The starting design is an antibody Fv that sits against a mostly helical patch of a hemolysin from Erwiniaceae, whose sequence here may be a single domain.

Target: MDKVYYLNKLRNCPSTDILDIVTSYMRKKLPGDDLSSFEGAYDHRKAELIMNETYSEVPSEVWRLVC

Starting design: VH: QVELVQSGAEVKKPGESLKISCKGSGYNFTKVLIGWVRQAPGKGLEWMGIILLKNSFTRYSPSFQGQVTISADKSISTAYLQWSSLKASDTAMYYCARESVRKYSSWMDYWGQGTLVTVSS VL: DIALTQPASVSGSPGQSITISCTGTSSDIISSSYVSWYQQHPGKAPKLMIYEDSKRPSGVSNRFSGSKSGNTASLTISGLQAEDEADYYCSSWLRNTTPEVFGGGTKLTVL

Predicted structure:
């Protein structure tokens, strides 16, 4: 599954706390080939929650501030 | 063409407040990240924190969290570094720099000339 | 503690090549992060020489090159000149942290 697939699932998480809980469970069941796409979606959704904004593509300056 | 101009040198006593400035020109201000770097006399470079001028969103090094305040006035393309109560250990050169970024990388491509802050009794 | 380790000093003669190392204090720091290099002459602001491990900004001489192998980044200066005498800092934004981290700096002497 690609990044967009996982991002759409993670967009149901309303906070970084819930995001961290949900992703901890999802990682236990994650296909190995999906790891890169899943972690990309996690990073993207975490950035959206921290900045309180939705992005189709996270701006570079946002990456500096949220990691 | 990109230029960062810092306010002049300061001589202060312990316990005094101070606000120094970094004014930028020659770039697009809506995406500009300004970082602050300290260099104590004869010592190395220490990253202090960063601000996005667009919305004043800030991040601090853990070593400087609660020690300084980073702020900005985007209408005049200026970032600030501020102390509420200076200590002698704050004696250092302070640089501002523009941080350029990609998703997982960051570098400081333009630097201000530095502001020397001397704090002594 | 400093996450990036550099030698305190290196020296070389005019025309020689020298290398300044930057090693992560943990085994994966450099291998998972991008490294930048800065030159600082006495009394002057730092100048970016290398970014993203090996890229040179416009206006930086091709005598300066960056590389990375395992947990060590290297700045190589070929054809040493007297004006290369300066302090050199490696730097990295570690992905799992907020701070930009500088190495302790290396004093280059041209003899």
């Amino acid at each position: 599954m690609d990044k967009v697939y996982y991002l759409n699932k993670l967009r149901n998480c309303p906070s970084t706390d819930i995001l961290d809980i949900v992703t901890s469970y999802m990682r236990k069941k994650l296909p190995g080939d999906d790891l890169s796409s899943f972690e990309g979606a996690y990073d993207h959704r975490k950035a959206e929650l921290i900045m309180n904004e939705t992005y189709s593509e996270v701006p570079s300056e946002v990456w500096r501030l949220v990691c | 063409q990109v230029e960062l101009v810092q306010s002049g040198a300061e001589v202060k006593k312990p316990g005094e407040s101070l606000k120094i400035s970094c004014k930028g020109s020659g770039y697009n201000f809506t995406k500009v990240l300004i970082g602050w770097v300290r260099q104590a006399p004869g010592k190395g470079l220490e990253w202090m924190g960063i601000i996005l001028l667009k919305n004043s969103f800030t991040r601090y090094s853990p070593s400087f969290q609660g020690q300084v305040t980073i702020s900005a006035d985007k209408s005049i393309s200026t970032a600030y570094l501020q102390w509420s109560s200076l200590k002698a250990s704050d004696t250092a050169m302070y640089y501002c720099a523009r941080e350029s970024v990609r998703k997982y990388s960051s570098w400081m491509d333009y630097w201000g000339q530095g502001t020397l802050v001397t704090v002594s009794s | 503690d400093i996450a990036l380790t550099q030698p305190a000093s290196v020296s070389g003669s005019p025309g020689q090549s020298i290398t300044i190392s930057c090693t992560g204090t943990s085994s994966d720091i450099i291998s998972s992060s991008y490294v930048s290099w800065y030159q600082q002459h006495p009394g002057k602001a730092p100048k970016l020489m290398i970014y993203e491990d090996s890229k040179r900004p416009s206006g930086v001489s091709n005598r300066f090159s960056g590389s990375k192998s395992g947990n060590t980044a290297s700045l190589t200066i070929s054809g040493l000149q007297a004006e290369d005498e300066a302090d050199y800092y490696c730097s990295s934004w570690l992905r799992n942290t907020t701070p930009e981290v500088f190495g302790g700096g290396t004093k280059l002497t041209v003899l």

Numbering runs sequentially along each chain, and residues marked VH or VL belong to the antibody. All structures and effects on binding come from computation rather than measurement.

Target Arg64 forms a salt bridge with VH Glu99 and hydrogen bonds with VH Ser106 and the backbone of VL Thr98. VH Leu33, VH Ile50, VH Val101 and VL Trp93 pack around it, while VH Leu52, Phe57 and Arg59 meet the neighbouring target Leu65. This design is the first reference, and any mutant that improves on the reference replaces it.

## Mutant 1: VH Leu33

Phenylalanine in place of VH Leu33 — predicted call: far worse. The leucine fits against target Glu61, Arg64 and Leu65, whereas the mutant cannot be placed on the target with confidence. The ring may be too bulky for this space.

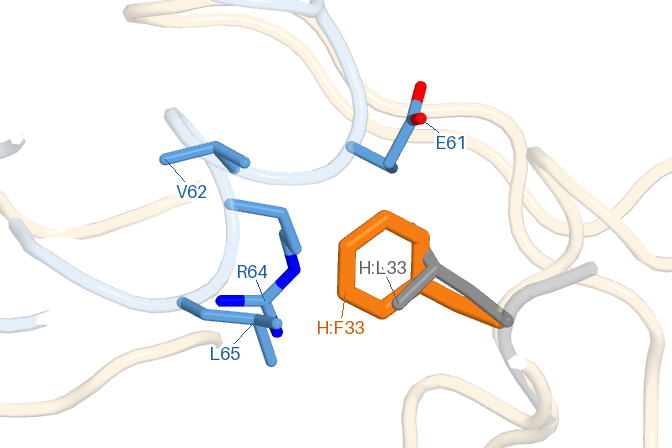
Phenylalanine (orange) in place of VH Leu33 (gray) is overlaid on the reference pose, with target Glu61, Val62, Arg64 and Leu65 in blue. These views use one predicted model apiece and draw its polar contacts as dashes; the discussion ignores those that don't recur across predictions.

## Mutant 2: VH Val101

With threonine in place of VH Val101, predicted binding surpasses that of the reference. Threonine keeps valine's packing against target Ser60 and Arg64, and adds hydrogen bonds to Ser60 and the Glu61 backbone. A hydroxyl on a side chain of similar shape seems to suit this polar spot, although VH Leu52 loses touch with target Glu61. The mutation is carried forward.

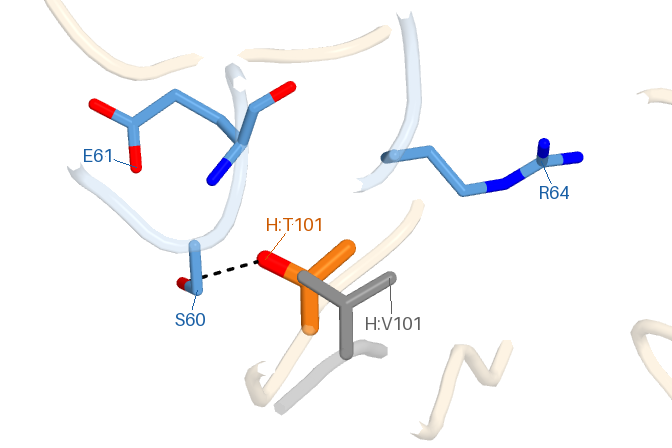
Threonine in place of VH Val101, beside target Ser60, Glu61 and Arg64.

## Mutant 3: VH Leu33 and VL Trp93

What isoleucine in place of VH Leu33 and methionine in place of VL Trp93 do to predicted binding is weaken it greatly. Isoleucine still meets target Glu61 and Arg64 but misses Leu65. Methionine keeps none of tryptophan's contacts with target Trp63, Arg64 and Cys67, and VL Thr98 loses its hydrogen bond. Looser packing at either site could be responsible.

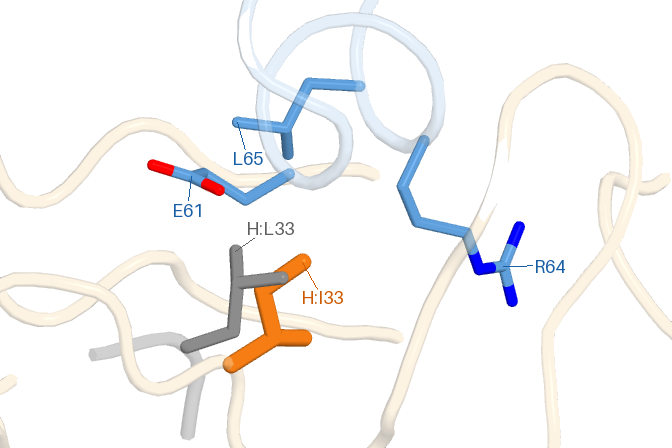
Isoleucine in place of VH Leu33, with target Glu61, Arg64 and Leu65.

## Mutant 4: VH Phe57

With tryptophan in place of VH Phe57, binding is expected to deteriorate. Phenylalanine covers target Ile50, Met51 and Leu65, but the larger ring misses Ile50. VH Arg59 switches hydrogen-bond partners, and VL Thr98 loses its bond to target Arg64, suggesting that the extra bulk shifts the fit.

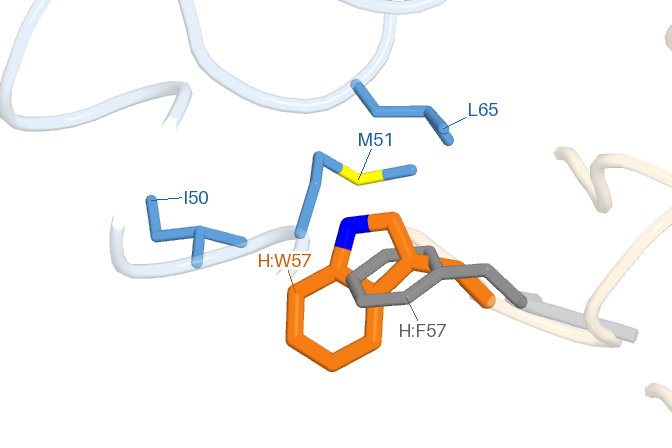
Tryptophan in place of VH Phe57, near target Ile50, Met51 and Leu65.

## Mutant 5: VH Ser106 and VL Glu100

Aspartate in place of VH Ser106 with arginine in place of VL Glu100 — computed call: worse. Aspartate turns serine's hydrogen bond with target Arg64 into a salt bridge. However, where glutamate only grazed Arg64, arginine brings a like charge close, and the VL Thr98 hydrogen bond disappears. Repulsion may outweigh the new attraction.

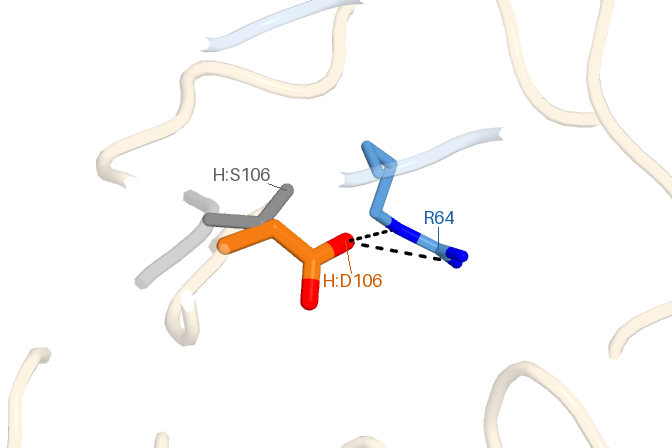
Aspartate in place of VH Ser106, beside target Arg64.

## Mutant 6: VH Leu33 and VL Trp93

With tyrosine in place of VH Leu33 and phenylalanine in place of VL Trp93, modelled binding trails the reference by a wide margin. Both original residues press against target Arg64, and no reliable pose emerges for the mutant. Crowding by a ring at VH 33 would agree with mutant 1, though the VL mutation may contribute.

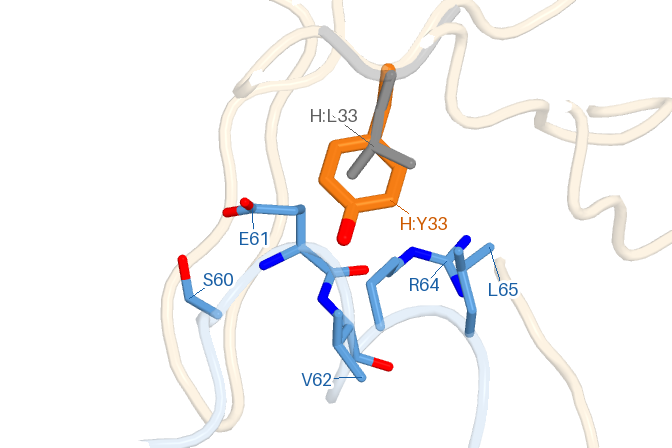
Tyrosine in place of VH Leu33, overlaid on the reference pose with target Ser60, Glu61, Val62, Arg64 and Leu65.

## Mutant 7: VH Arg102 and Lys103

The predicted effect of threonine in place of VH Arg102 and arginine in place of VH Lys103 is to strengthen binding. VH 102 still only brushes target Ser60, and VH 103 still rests on target Trp63. VH Leu52 regains contact with target Glu61, but the contacts otherwise explain little. Both mutations join the reference.

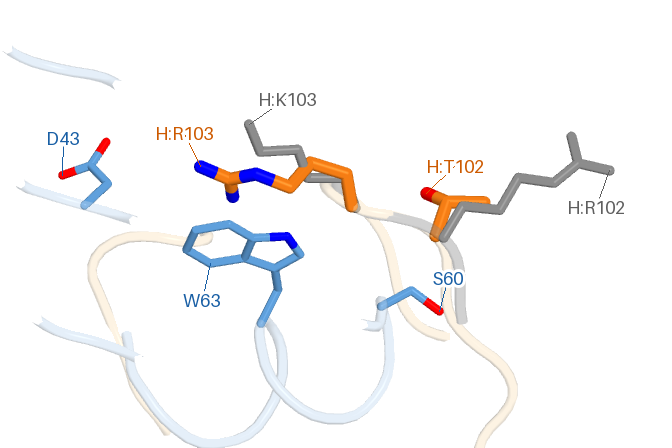
Threonine and arginine in place of VH Arg102 and Lys103, with target Asp43, Ser60 and Trp63.

## Mutant 8: VL Tyr34 and Pro99

With phenylalanine in place of VL Tyr34 and isoleucine in place of VL Pro99, binding is expected to improve. Before and after, VL 34 makes no lasting contact and VL 99 hardly reaches target Arg64. Elsewhere, VH Arg103 gains a hydrogen bond to the target Cys67 backbone and VL Thr98 meets target Leu65, while VH Ser106 loses its bond to target Arg64. The benefit may be indirect, through loop shape. Both mutations are kept.

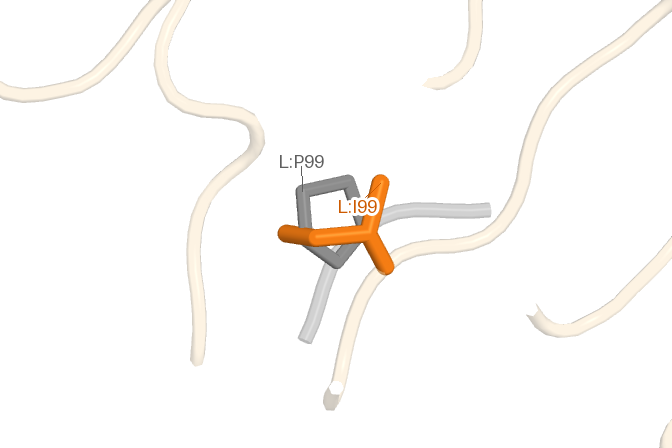
Isoleucine in place of VL Pro99, with no target residue near enough to draw.

## Mutant 9: VL Trp93 and Thr98

Aspartate in place of VL Trp93 with glutamate in place of VL Thr98 — predicted call: far worse. Aspartate gives up the ring's packing against target Trp63 and Arg64, whereas glutamate keeps threonine's contacts and adds target Cys67. The missing ring is the likelier cause, but the pair is tested only together, and VH Arg59 and Arg103 also lose contacts.

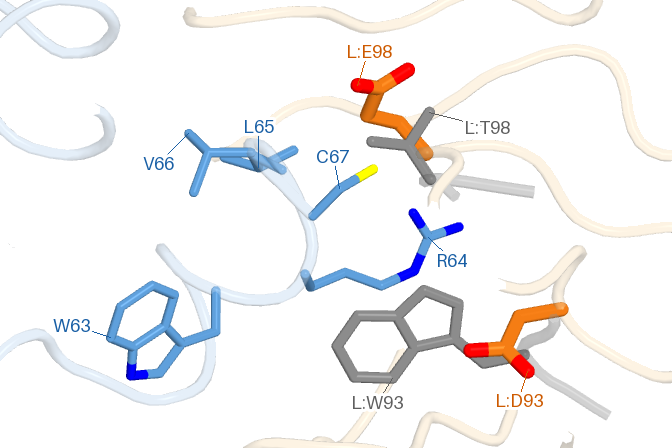
Aspartate and glutamate in place of VL Trp93 and Thr98, with target Trp63 through Cys67.

## Mutant 10: VH Leu33 and VL Asn96

With arginine in place of VH Leu33 and isoleucine in place of VL Asn96, computed binding falls far behind the reference. The pose changes: arginine only skims target Leu65, Val66 and Cys67, and VL 96 trades a faint touch on target Cys67 for a backbone hydrogen bond to target Tyr42. A long, positive side chain probably fits poorly in leucine's place beside target Arg64.

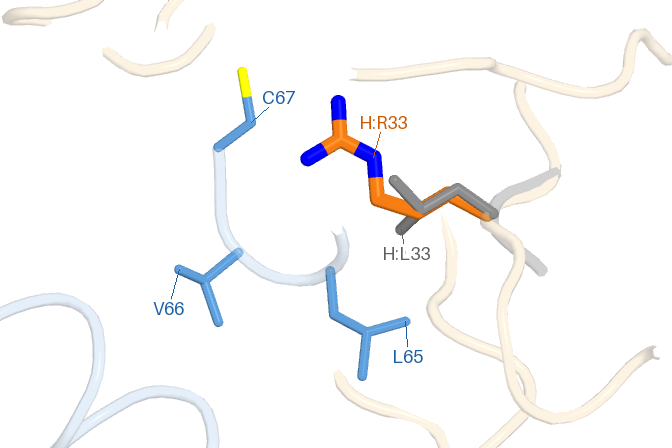
Arginine in place of VH Leu33, with the reference antibody overlaid on the new pose near target Leu65, Val66 and Cys67.

## Mutant 11: VH Leu52 and Arg103

What aspartate in place of VH Leu52 and lysine in place of VH Arg103 do to modelled binding is weaken it. Aspartate keeps leucine's contact with target Leu65 but loses Glu61, perhaps because the acids repel. Lysine lacks arginine's hydrogen bond to target Cys67, although VL Thr97 gains one there. A salt bridge between VH Lys54 and target Glu53 also goes.

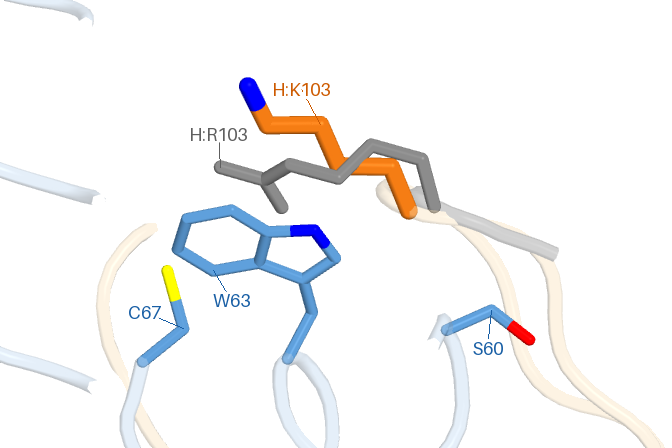
Lysine in place of VH Arg103, with target Ser60, Trp63 and Cys67.

## Mutant 12: VH Arg103 and VL Trp93

With lysine in place of VH Arg103 and arginine in place of VL Trp93, binding is predicted to deteriorate. Lysine again drops the bond to target Cys67. The new arginine loses tryptophan's contact with target Trp63 and sets a positive charge against target Arg64, while VH Thr101 loses its bond to target Glu61. Either mutation could carry the cost.

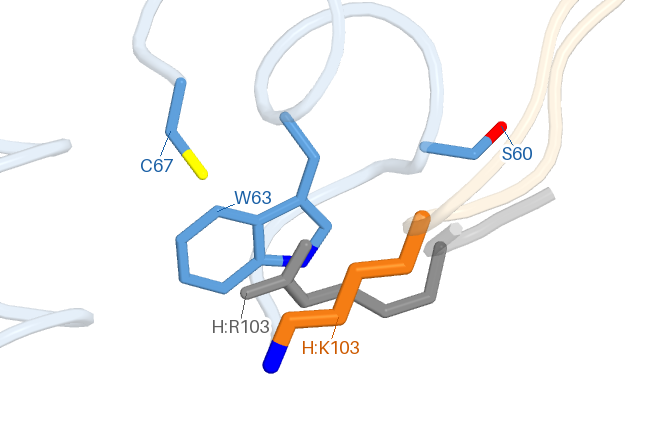
Lysine in place of VH Arg103, near target Ser60, Trp63 and Cys67.

## Mutant 13: VH Phe57 and Arg103

Isoleucine in place of VH Phe57 with glutamine in place of VH Arg103 — modelled call: worse. Isoleucine touches the same hydrophobic residues as phenylalanine, though with a smaller side chain. Glutamine stays on target Trp63 but, like lysine, misses the Cys67 backbone, which may account for part of the loss.

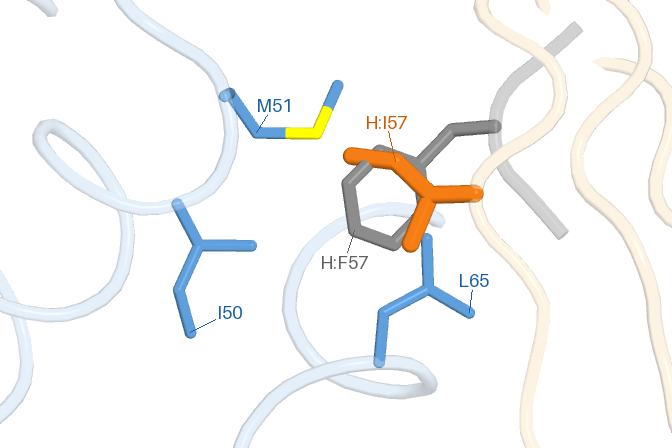
Isoleucine in place of VH Phe57, with target Ile50, Met51 and Leu65.

## Mutant 14: VH Lys54

With asparagine in place of VH Lys54, predicted binding resembles that of the reference. The salt bridge to target Glu53 vanishes with nothing to replace it. It appears to contribute little, as is common when water competes for both charges. The reference keeps lysine.

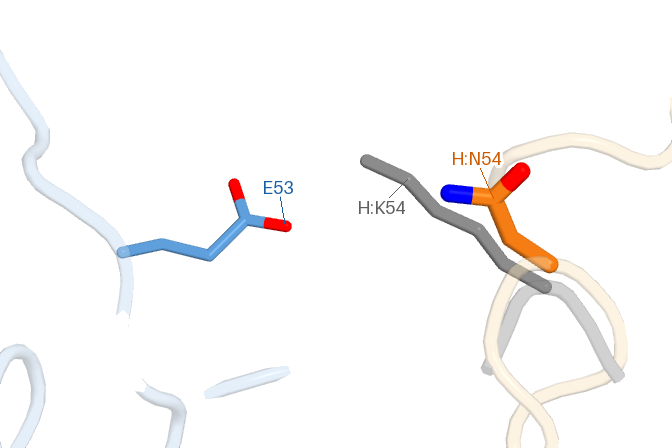
Asparagine in place of VH Lys54, near target Glu53.

## Mutant 15: VH Thr101

The computed effect of leucine in place of VH Thr101 is to weaken binding sharply. Leucine lies against target Ser60, Glu61 and Arg64 but makes none of threonine's hydrogen bonds. Together with mutant 2, this suggests that the site prefers a small polar side chain to a hydrophobic one.

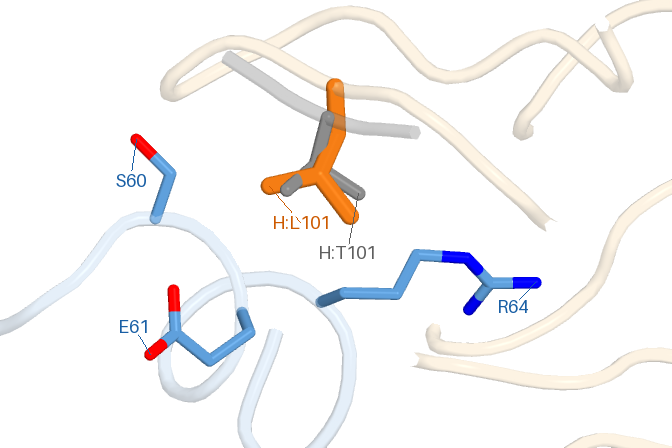
Leucine in place of VH Thr101, beside target Ser60, Glu61 and Arg64.

## What the target wants

The best design is mutant 8, which has a confidently modelled interface and is predicted to bind far better than the start. It carries VH Thr101, Thr102 and Arg103 with VL Phe34 and Ile99.

Final design: VH: QVELVQSGAEVKKPGESLKISCKGSGYNFTKVLIGWVRQAPGKGLEWMGIILLKNSFTRYSPSFQGQVTISADKSISTAYLQWSSLKASDTAMYYCARESTTRYSSWMDYWGQGTLVTVSS VL: DIALTQPASVSGSPGQSITISCTGTSSDIISSSFVSWYQQHPGKAPKLMIYEDSKRPSGVSNRFSGSKSGNTASLTISGLQAEDEADYYCSSWLRNTTIEVFGGGTKLTVL

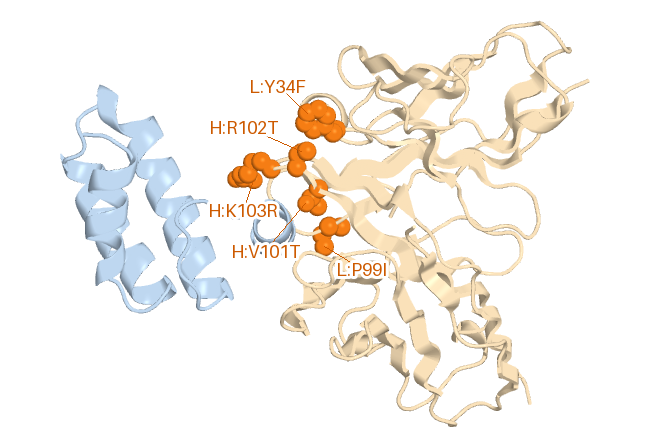
The final complex shows the target in pale blue, the antibody in pale orange and side chains that differ from the start as orange spheres.

The predictions favor enclosing target Arg64 with both packing and opposite charge: leucine at VH 33, tryptophan at VL 93, and glutamates at VH 99 and VL 100. Around this core they favor threonine at VH 101 to hydrogen-bond with target Ser60 and Glu61, phenylalanine at VH 57 and leucine at VH 52 over target Leu65, and arginine at VH 103 to reach the target Cys67 backbone. Of these positions, only VH 33, 57 and 101 are tested singly; the rest are inferred from paired mutations or contacts alone.

They disfavor extra bulk at VH 33 or 57, a hydrophobic side chain at VH 101 and, less certainly, replacing VL Trp93 or adding positive charge beside target Arg64. The salt bridge to target Glu53 appears dispensable.